Mutating a nanobody against Ycf34

The target was the bacterial iron-sulfur protein Ycf34.

Target sequence: MCICVDCRWVDRCQAYHAVERQHGVDHLSDVPDFEPRSPRIHVSVMDLPGGGAGIEWDVRACSSFTPDPGRWGRLRPGQAVPD

Starting nanobody, numbered sequentially: DVQLVESGGGLVQAGGSLRLSCAASGFTISEYPMYWGRQAPGKGREWVSGILMPPRFMAYASSVKGRFTISRDNAKNTLYLQMNNLKPEDTALYYCVKEDHPRGKKRKGKDRDLYWGQGTQVTVSS

Predicted complex (target, then binder):
Amino acid sequence: MCICVDCRWVDRCQAYHAVERQHGVDHLSDVPDFEPRSPRIHVSVMDLPGGGAGIEWDVRACSSFTPDPGRWGRLRPGQAVPD
Amino acid sequence: DVQLVESGGGLVQAGGSLRLSCAASGFTISEYPMYWGRQAPGKGREWVSGILMPPRFMAYASSVKGRFTISRDNAKNTLYLQMNNLKPEDTALYYCVKEDHPRGKKRKGKDRDLYWGQGTQVTVSS
């Protein structure tokens, strides 16, 4: 799970915007203007049925993380927080 | 058509260095997340490094951090991997990888349309 969903920058963060793109999730913003310092990621590689491989990643730690618990949910009330 | 052509592999002694190149065509490299992956004989593919968000979000697998450096030259549309202090366990076929996820989502959640090059072999002798 990406820690960015509880970060005050989630709707401006360039790193989370890339997570959204990579996971196929609708963007909170089309023009993220915040560049985080030292986001640290976790990457999963998985085999695909056609013989290729997929890559997924999310942010597990970040020097710019600023706690705002529940922020993602407040921006999208009634929607499940993305994994 | 998207093409990724890796080069720069070879045989090198442990402790040595190599620089891999990936010439990209059919797209502008600066607009996409780009990765290096590798596959050792008899093993699954693993992610090595990536530029995960242009211009400057670089990340590395823990096994290569501090030894490998990913970079790109936008004018040449080319991705690089500088590999220093090579170890026998780095022996693998190294792939350049382009992400091609739809910007939004969801609709198809499992989109794994990654483009993998043919790879360049790196062999590190002990």

All structures and binding outcomes described here were predicted by computation, not measured.

The first variant put lysine in place of the nanobody's Tyr32 and leucine in place of both Tyr35 and Glu99. Tyr32 had grazed target Arg21, Glu99 had rested against target Gln22, and Tyr35 had touched target Ile55 and hydrogen-bonded to target Trp57. The result was a poorer predicted binder than the starting design. No reliable pose emerged to explain why.

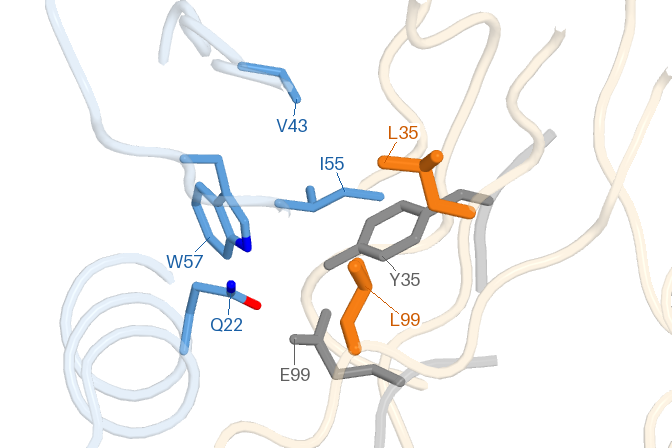
Leucine in place of Tyr35 and Glu99 near target Gln22, Ile55 and Trp57, with old side chains gray, new ones orange and target residues blue. These views use one predicted model apiece and draw its polar contacts as dashes; the text follows the consensus of the predictions, so the two can differ.

Next came aspartate in place of Ser30, arginine in place of Asp100 and tyrosine in place of Arg103. Only Arg103 had reached the target, brushing its Arg21. This better predicted binder became the best design so far. Tyr103 also merely brushed Arg21, but nanobody Glu99 and Lys110 gained salt bridges to target Arg21 and Glu56, respectively, suggesting an indirect benefit through the CDR3 loop.

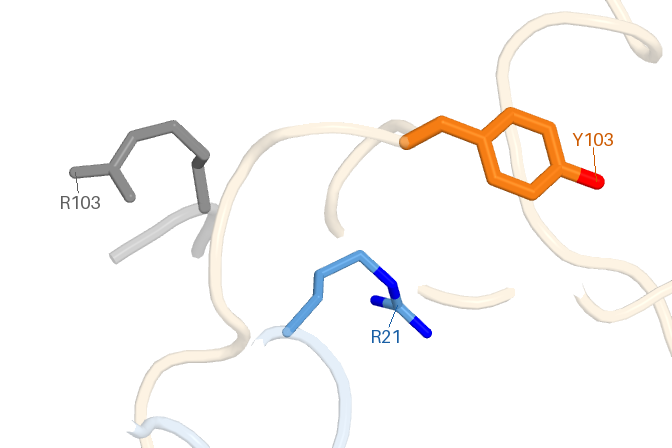
Tyrosine in place of Arg103 near target Arg21, with the old binder overlaid on the new pose.

Another variant had aspartate in place of both Glu99 and Lys105, and arginine in place of Lys110. Glu99 and Lys110 had formed those salt bridges, while Lys105 had skimmed target Arg21 and His27. The mutations were predicted to destabilize the complex. Both bridges survived and Arg110 added one to target Asp83, but nanobody Tyr35, Trp47 and Phe57 lost contacts, which may have mattered more.

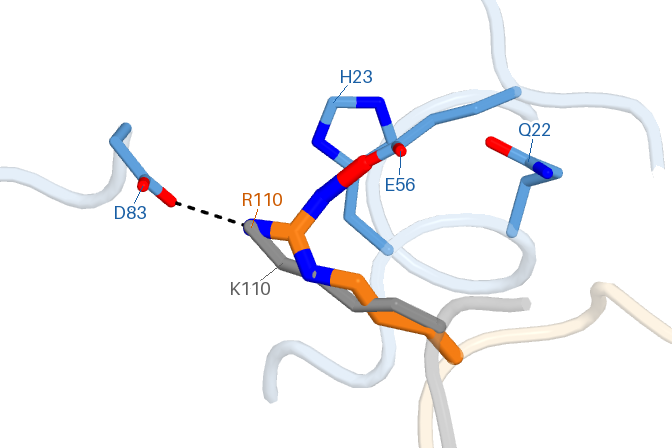
Arginine in place of Lys110 near target His23, Glu56 and Asp83.

Aspartate was then tried in place of Pro33, which had lain against target Arg21. The variant was a poorer predicted binder. Asp33 paired with Arg21, yet nanobody Phe57 lost contact with target Ala15 and Trp57. Proline's rigidity may have supported the surrounding fit.

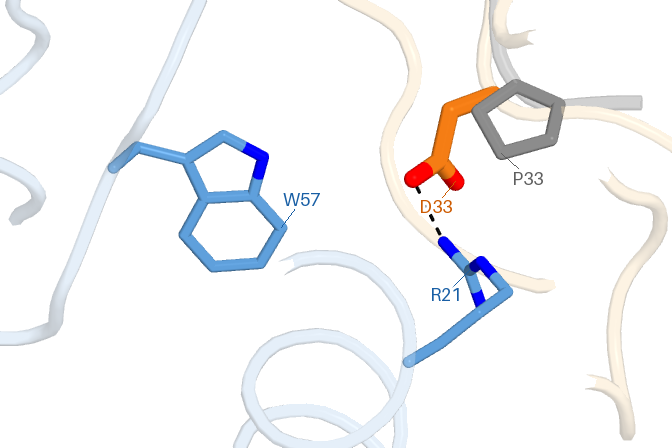
Aspartate in place of Pro33 near target Arg21 and Trp57.

Valine went in place of Leu114, which had covered target Gly54 and Ile55. This mutation was predicted to stabilize the complex and was kept. Val114 still touched Ile55, while nanobody Arg112 gained a backbone hydrogen bond to that residue and took over from Lys110 in pairing with target Glu56. The shorter side chain perhaps let CDR3 settle closer, although nanobody Tyr35 lost its hydrogen bond.

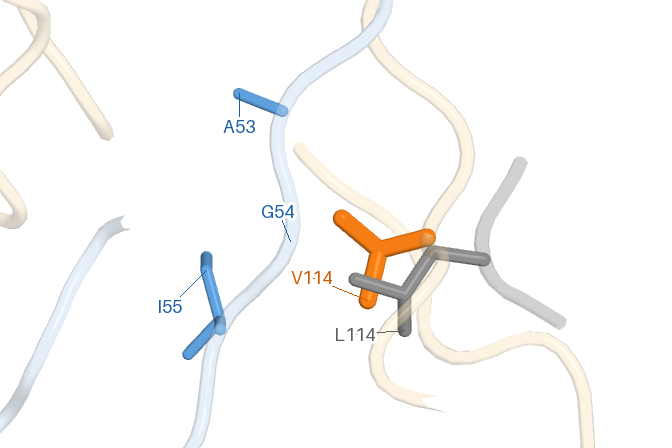
Valine in place of Leu114 near target Ala53, Gly54 and Ile55.

The next variant combined phenylalanine in place of Tyr35, leucine in place of Met53 and threonine in place of Pro102. The originals had touched target Ile55, Ala18 and, lightly, Arg21, respectively. It was a far poorer predicted binder than the best design so far. The pose shifted, with Phe35 moving onto target Trp57, Leu53 making only glancing contacts and Thr102 holding none. Disrupted packing was a plausible cause, though no single mutation could be blamed.

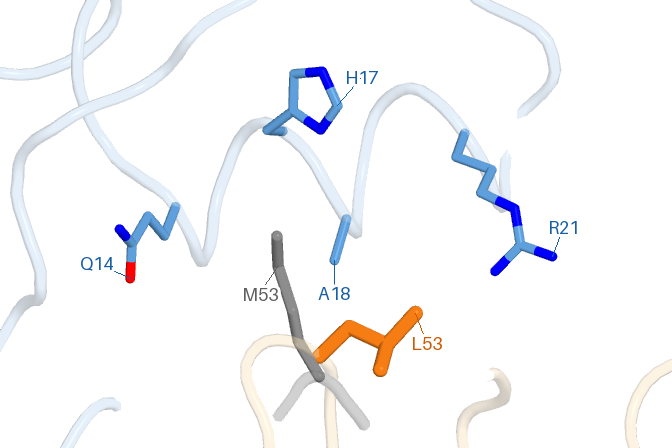
Leucine in place of Met53 near target Gln14, Ala18 and Arg21.

Asparagine in place of Phe57 came with aspartate in place of Glu99 and lysine in place of Arg107. Phe57 had nestled against target Ala15, Pro39 and Trp57, Glu99 had grazed target Arg21 and Gln22, and Arg107 had hydrogen-bonded to the target backbone at Arg21, Gln22 and Ile55. The set was predicted to destabilize the complex greatly. In a shifted pose, Asp99 bonded to Gln22, but Asn57 held no contact and Lys107 only brushed target Gly24. Losing aromatic packing and backbone bonds together probably explained the drop.

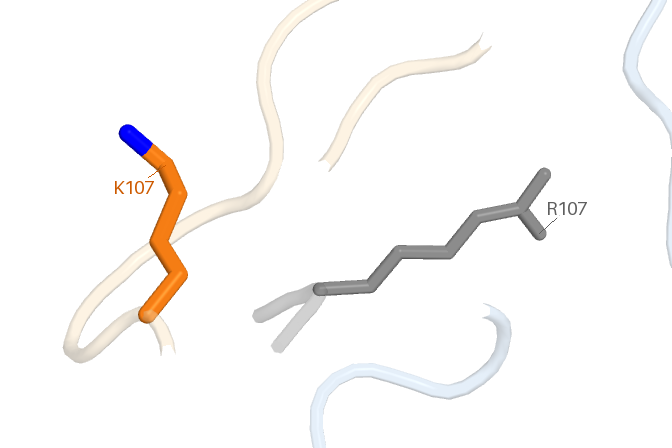
Lysine in place of Arg107, with the old binder overlaid on the new pose and no target residue close enough to draw.

Then came glutamate in place of Pro33, tryptophan in place of Leu52 and tyrosine in place of Arg56. Pro33 had touched target Arg21, Leu52 had met target Ile41 and Trp57, and Arg56 had paired with target Glu35. A poorer predicted binder resulted. Glu33 bridged to Arg21 and Trp52 kept leucine's partners, but the Glu35 bridge vanished and nanobody Met53 and Phe57 lost packing. The new charge pair apparently could not compensate.

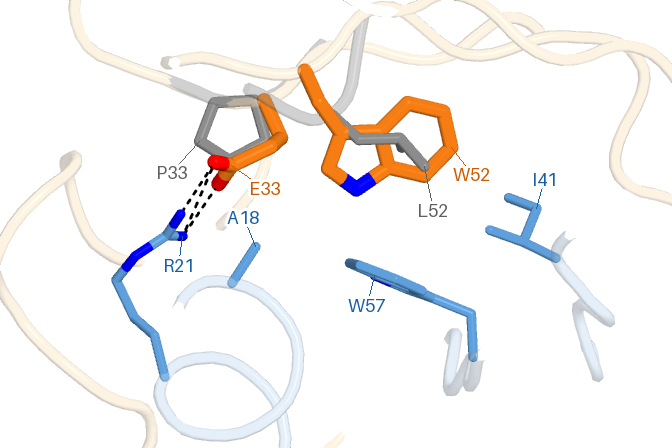
Tryptophan in place of Leu52 and glutamate in place of Pro33 near target Arg21, Ile41 and Trp57.

Glutamate was put in place of Asp111, which had no lasting target contact. The variant was a better predicted binder and became the best design so far. Glu111 made no lasting contact either. Nanobody Glu99 gained a hydrogen bond to target Gln22 while Arg107 lost one, so the contacts offered no clear explanation.

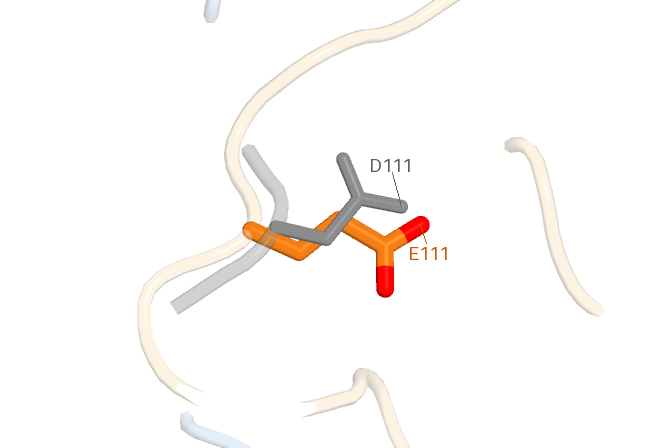
Glutamate in place of Asp111, with no target residue close enough to draw.

The following variant carried phenylalanine in place of Tyr35, valine in place of Leu52 and arginine in place of Lys105. Tyr35 had touched target Ile55, Leu52 had met target Ile41 and Trp57, and Lys105 had made a backbone hydrogen bond to target Arg21. It was a much poorer predicted binder. Phe35 and Val52 retained their partners, but Arg105 lost the bond. Nanobody Arg56 and Phe57 also lost contacts, suggesting a loosened CDR2 loop.

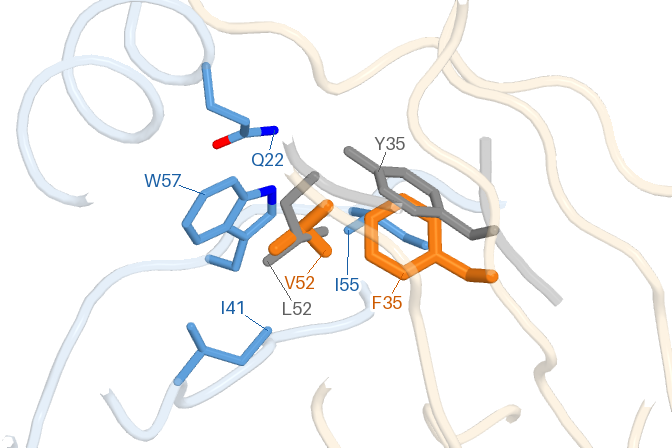
Valine in place of Leu52 and phenylalanine in place of Tyr35 near target Ile41, Ile55 and Trp57.

Tryptophan in place of Tyr35 was combined with proline in place of Arg107 and serine in place of Gly109. Tyr35 had leaned on target Ile55, Arg107 had bonded to the target backbone, and Gly109 had skimmed target His23 and Gly24. These mutations were predicted to destabilize the complex severely. Trp35 spread across target Ile41, Val43, Ile55 and Trp57, and Ser109 changed little. Pro107 touched target Arg21 but could not donate hydrogen bonds, a likely contributor to the loss.

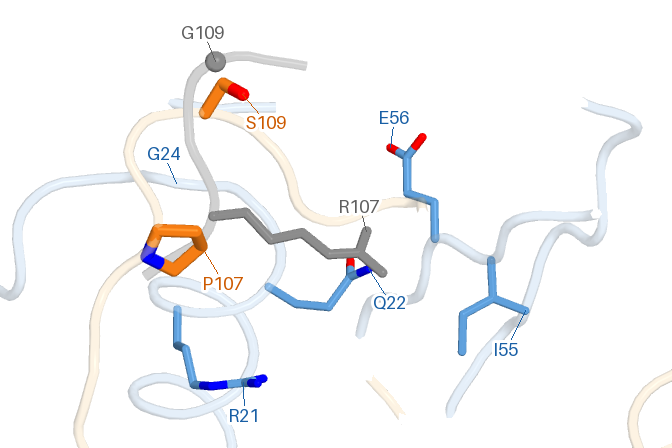
Proline in place of Arg107 and serine in place of Gly109 near target Arg21, Gln22, Gly24 and Ile55.

Aspartate in place of Pro33, still a neighbor of target Arg21, was now tried on the updated design. Again the variant was a poorer predicted binder. The same salt bridge formed and nanobody Phe57 lost the same contacts, suggesting that proline's shape was worth more here than a complementary charge.

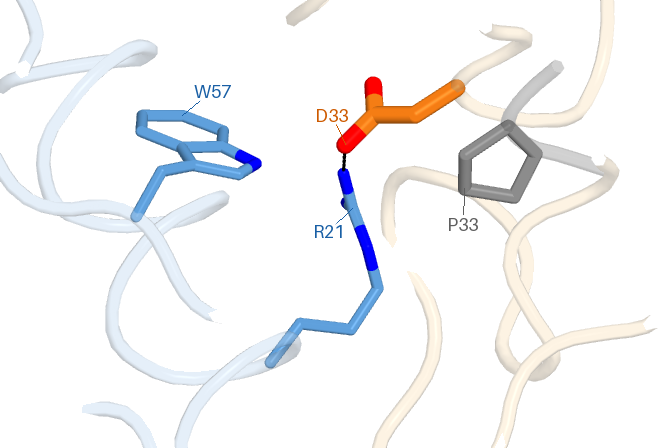
Aspartate in place of Pro33 beside target Arg21 and Trp57.

Next were lysine in place of Arg56, tryptophan in place of Phe57 and isoleucine in place of Met58. Arg56 had paired with target Glu35, Phe57 had sat against target Ala15, Ala18, Pro39 and Trp57, and Met58 had held no contact. Together they were predicted to stabilize the complex, and all were carried forward. Lys56 preserved the bridge, Ile58 stayed uninvolved, and the nanobody's new Trp57 additionally reached target Ile41 and Val59. Its larger ring probably filled this hydrophobic patch better, although its contribution was not isolated.

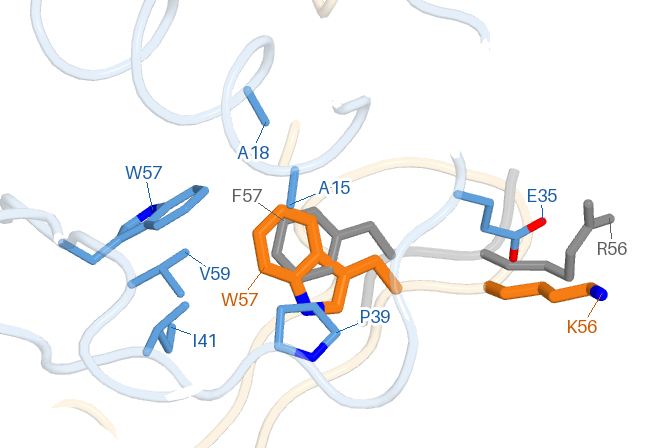
Tryptophan in place of Phe57 and lysine in place of Arg56 near target Glu35, Pro39, Ile41, Trp57 and Val59.

Leucine in place of Met53 then accompanied proline in place of Arg107 and serine in place of Arg112. Met53 had touched target Ala18, both arginines had bonded to the target backbone, and Arg112 had also engaged target Met46 and Glu56. This was a far poorer predicted binder. Leu53 and Pro107 scarcely reached the target, and Ser112 kept only its backbone bond to target Ile55. Any of these losses could have contributed.

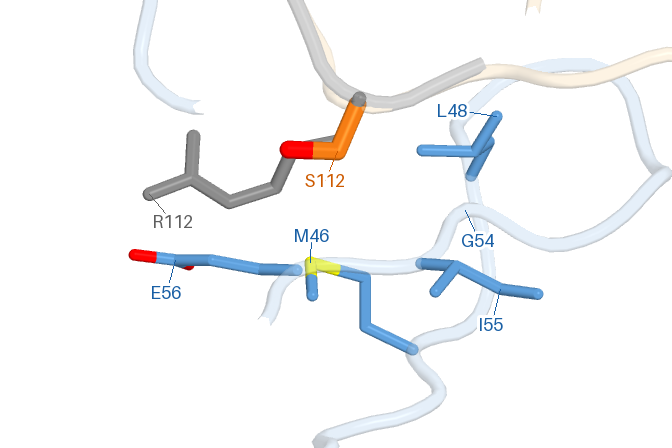
Serine in place of Arg112 near target Met46, Ile55 and Glu56.

Threonine went in place of Tyr35, which in the best design so far touched target Ile55 and once more hydrogen-bonded to target Trp57. The mutation was predicted to destabilize the complex greatly. Thr35 only grazed Ile55, and CDR3 lost contacts too. Threonine had a hydroxyl but was presumably too short to do tyrosine's job.

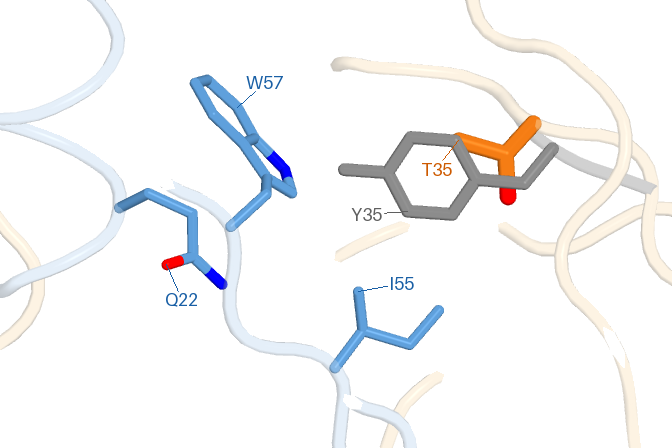
Threonine in place of Tyr35 near target Gln22, Ile55 and Trp57.

Histidine was tried in place of the nanobody's Trp57, which had covered the hydrophobic patch around target Pro39 and Ile41. A much poorer predicted binder emerged. His57 left the patch and only brushed target Gln14, so its ring was probably too small and polar for this site.

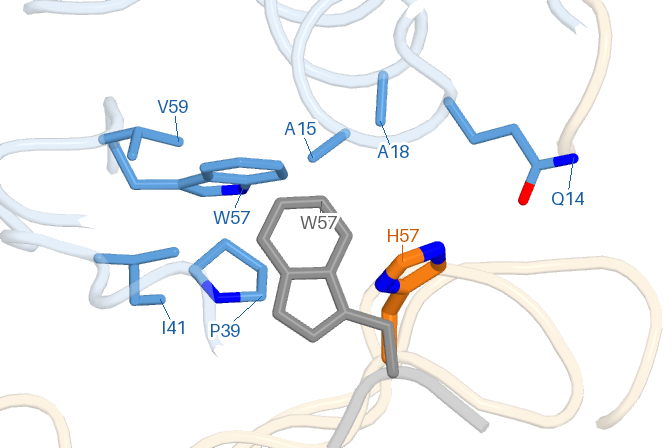
Histidine in place of nanobody Trp57 near target Gln14, Pro39, Ile41 and Trp57.

Phenylalanine alone was put in place of Tyr35, the partner of target Ile55 and Trp57. This was predicted to destabilize the complex, though less than threonine. Phe35 stayed against Ile55 but could not hydrogen-bond to target Trp57, suggesting that both tyrosine's ring and its hydroxyl contributed.

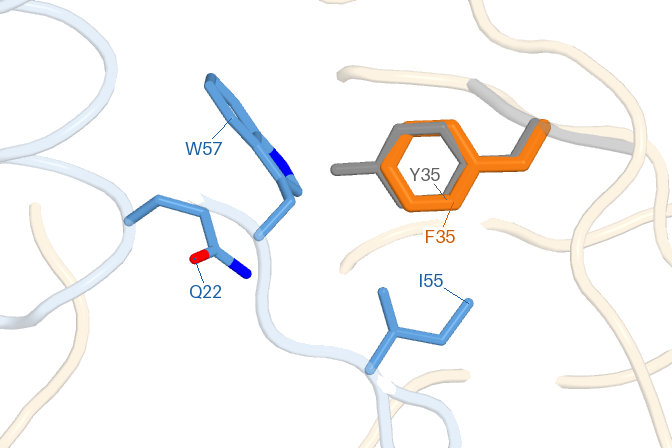
Phenylalanine in place of Tyr35 near target Gln22, Ile55 and Trp57.

The best design overall carried the new residues Asp30, Lys56, Trp57, Ile58, Arg100, Tyr103, Glu111 and Val114. It was a far better predicted binder than the starting nanobody, with a confidently modelled interface.

Final sequence: DVQLVESGGGLVQAGGSLRLSCAASGFTIDEYPMYWGRQAPGKGREWVSGILMPPKWIAYASSVKGRFTISRDNAKNTLYLQMNNLKPEDTALYYCVKERHPYGKKRKGKERDVYWGQGTQVTVSS

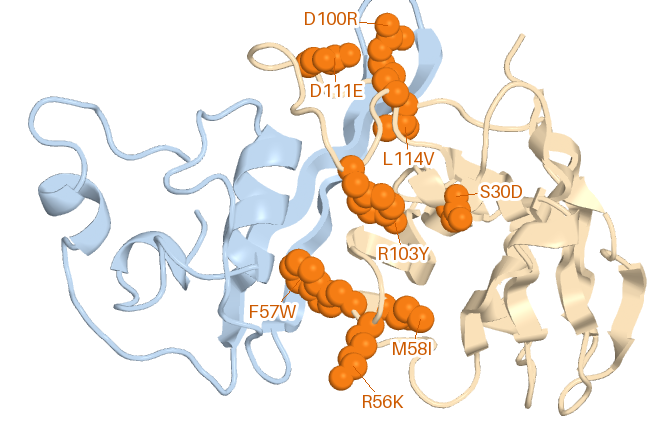
The whole final complex, with the target pale blue, the binder pale orange and the mutated side chains as orange spheres.

The predictions favored a binder that covered the target's hydrophobic surface around Ile41, Ile55 and Trp57. On the nanobody, that meant a large aromatic residue at 57 and tyrosine at 35, supported by Trp47, Leu52, Met53, Ala59, Trp116 and a compact valine at 114. Around this core, they favored Arg107 bonding to the target backbone and positive side chains at 56, 106 and 112 facing target Glu35, Asp26 and Glu56, respectively. They disfavored smaller polar residues at nanobody positions 35 and 57, removal of the Tyr35 hydroxyl, and combinations that replaced Met53 or Arg107. Salt bridges gained at the expense of packing, as with acidic residues in place of Pro33, also gave poorer predicted binders.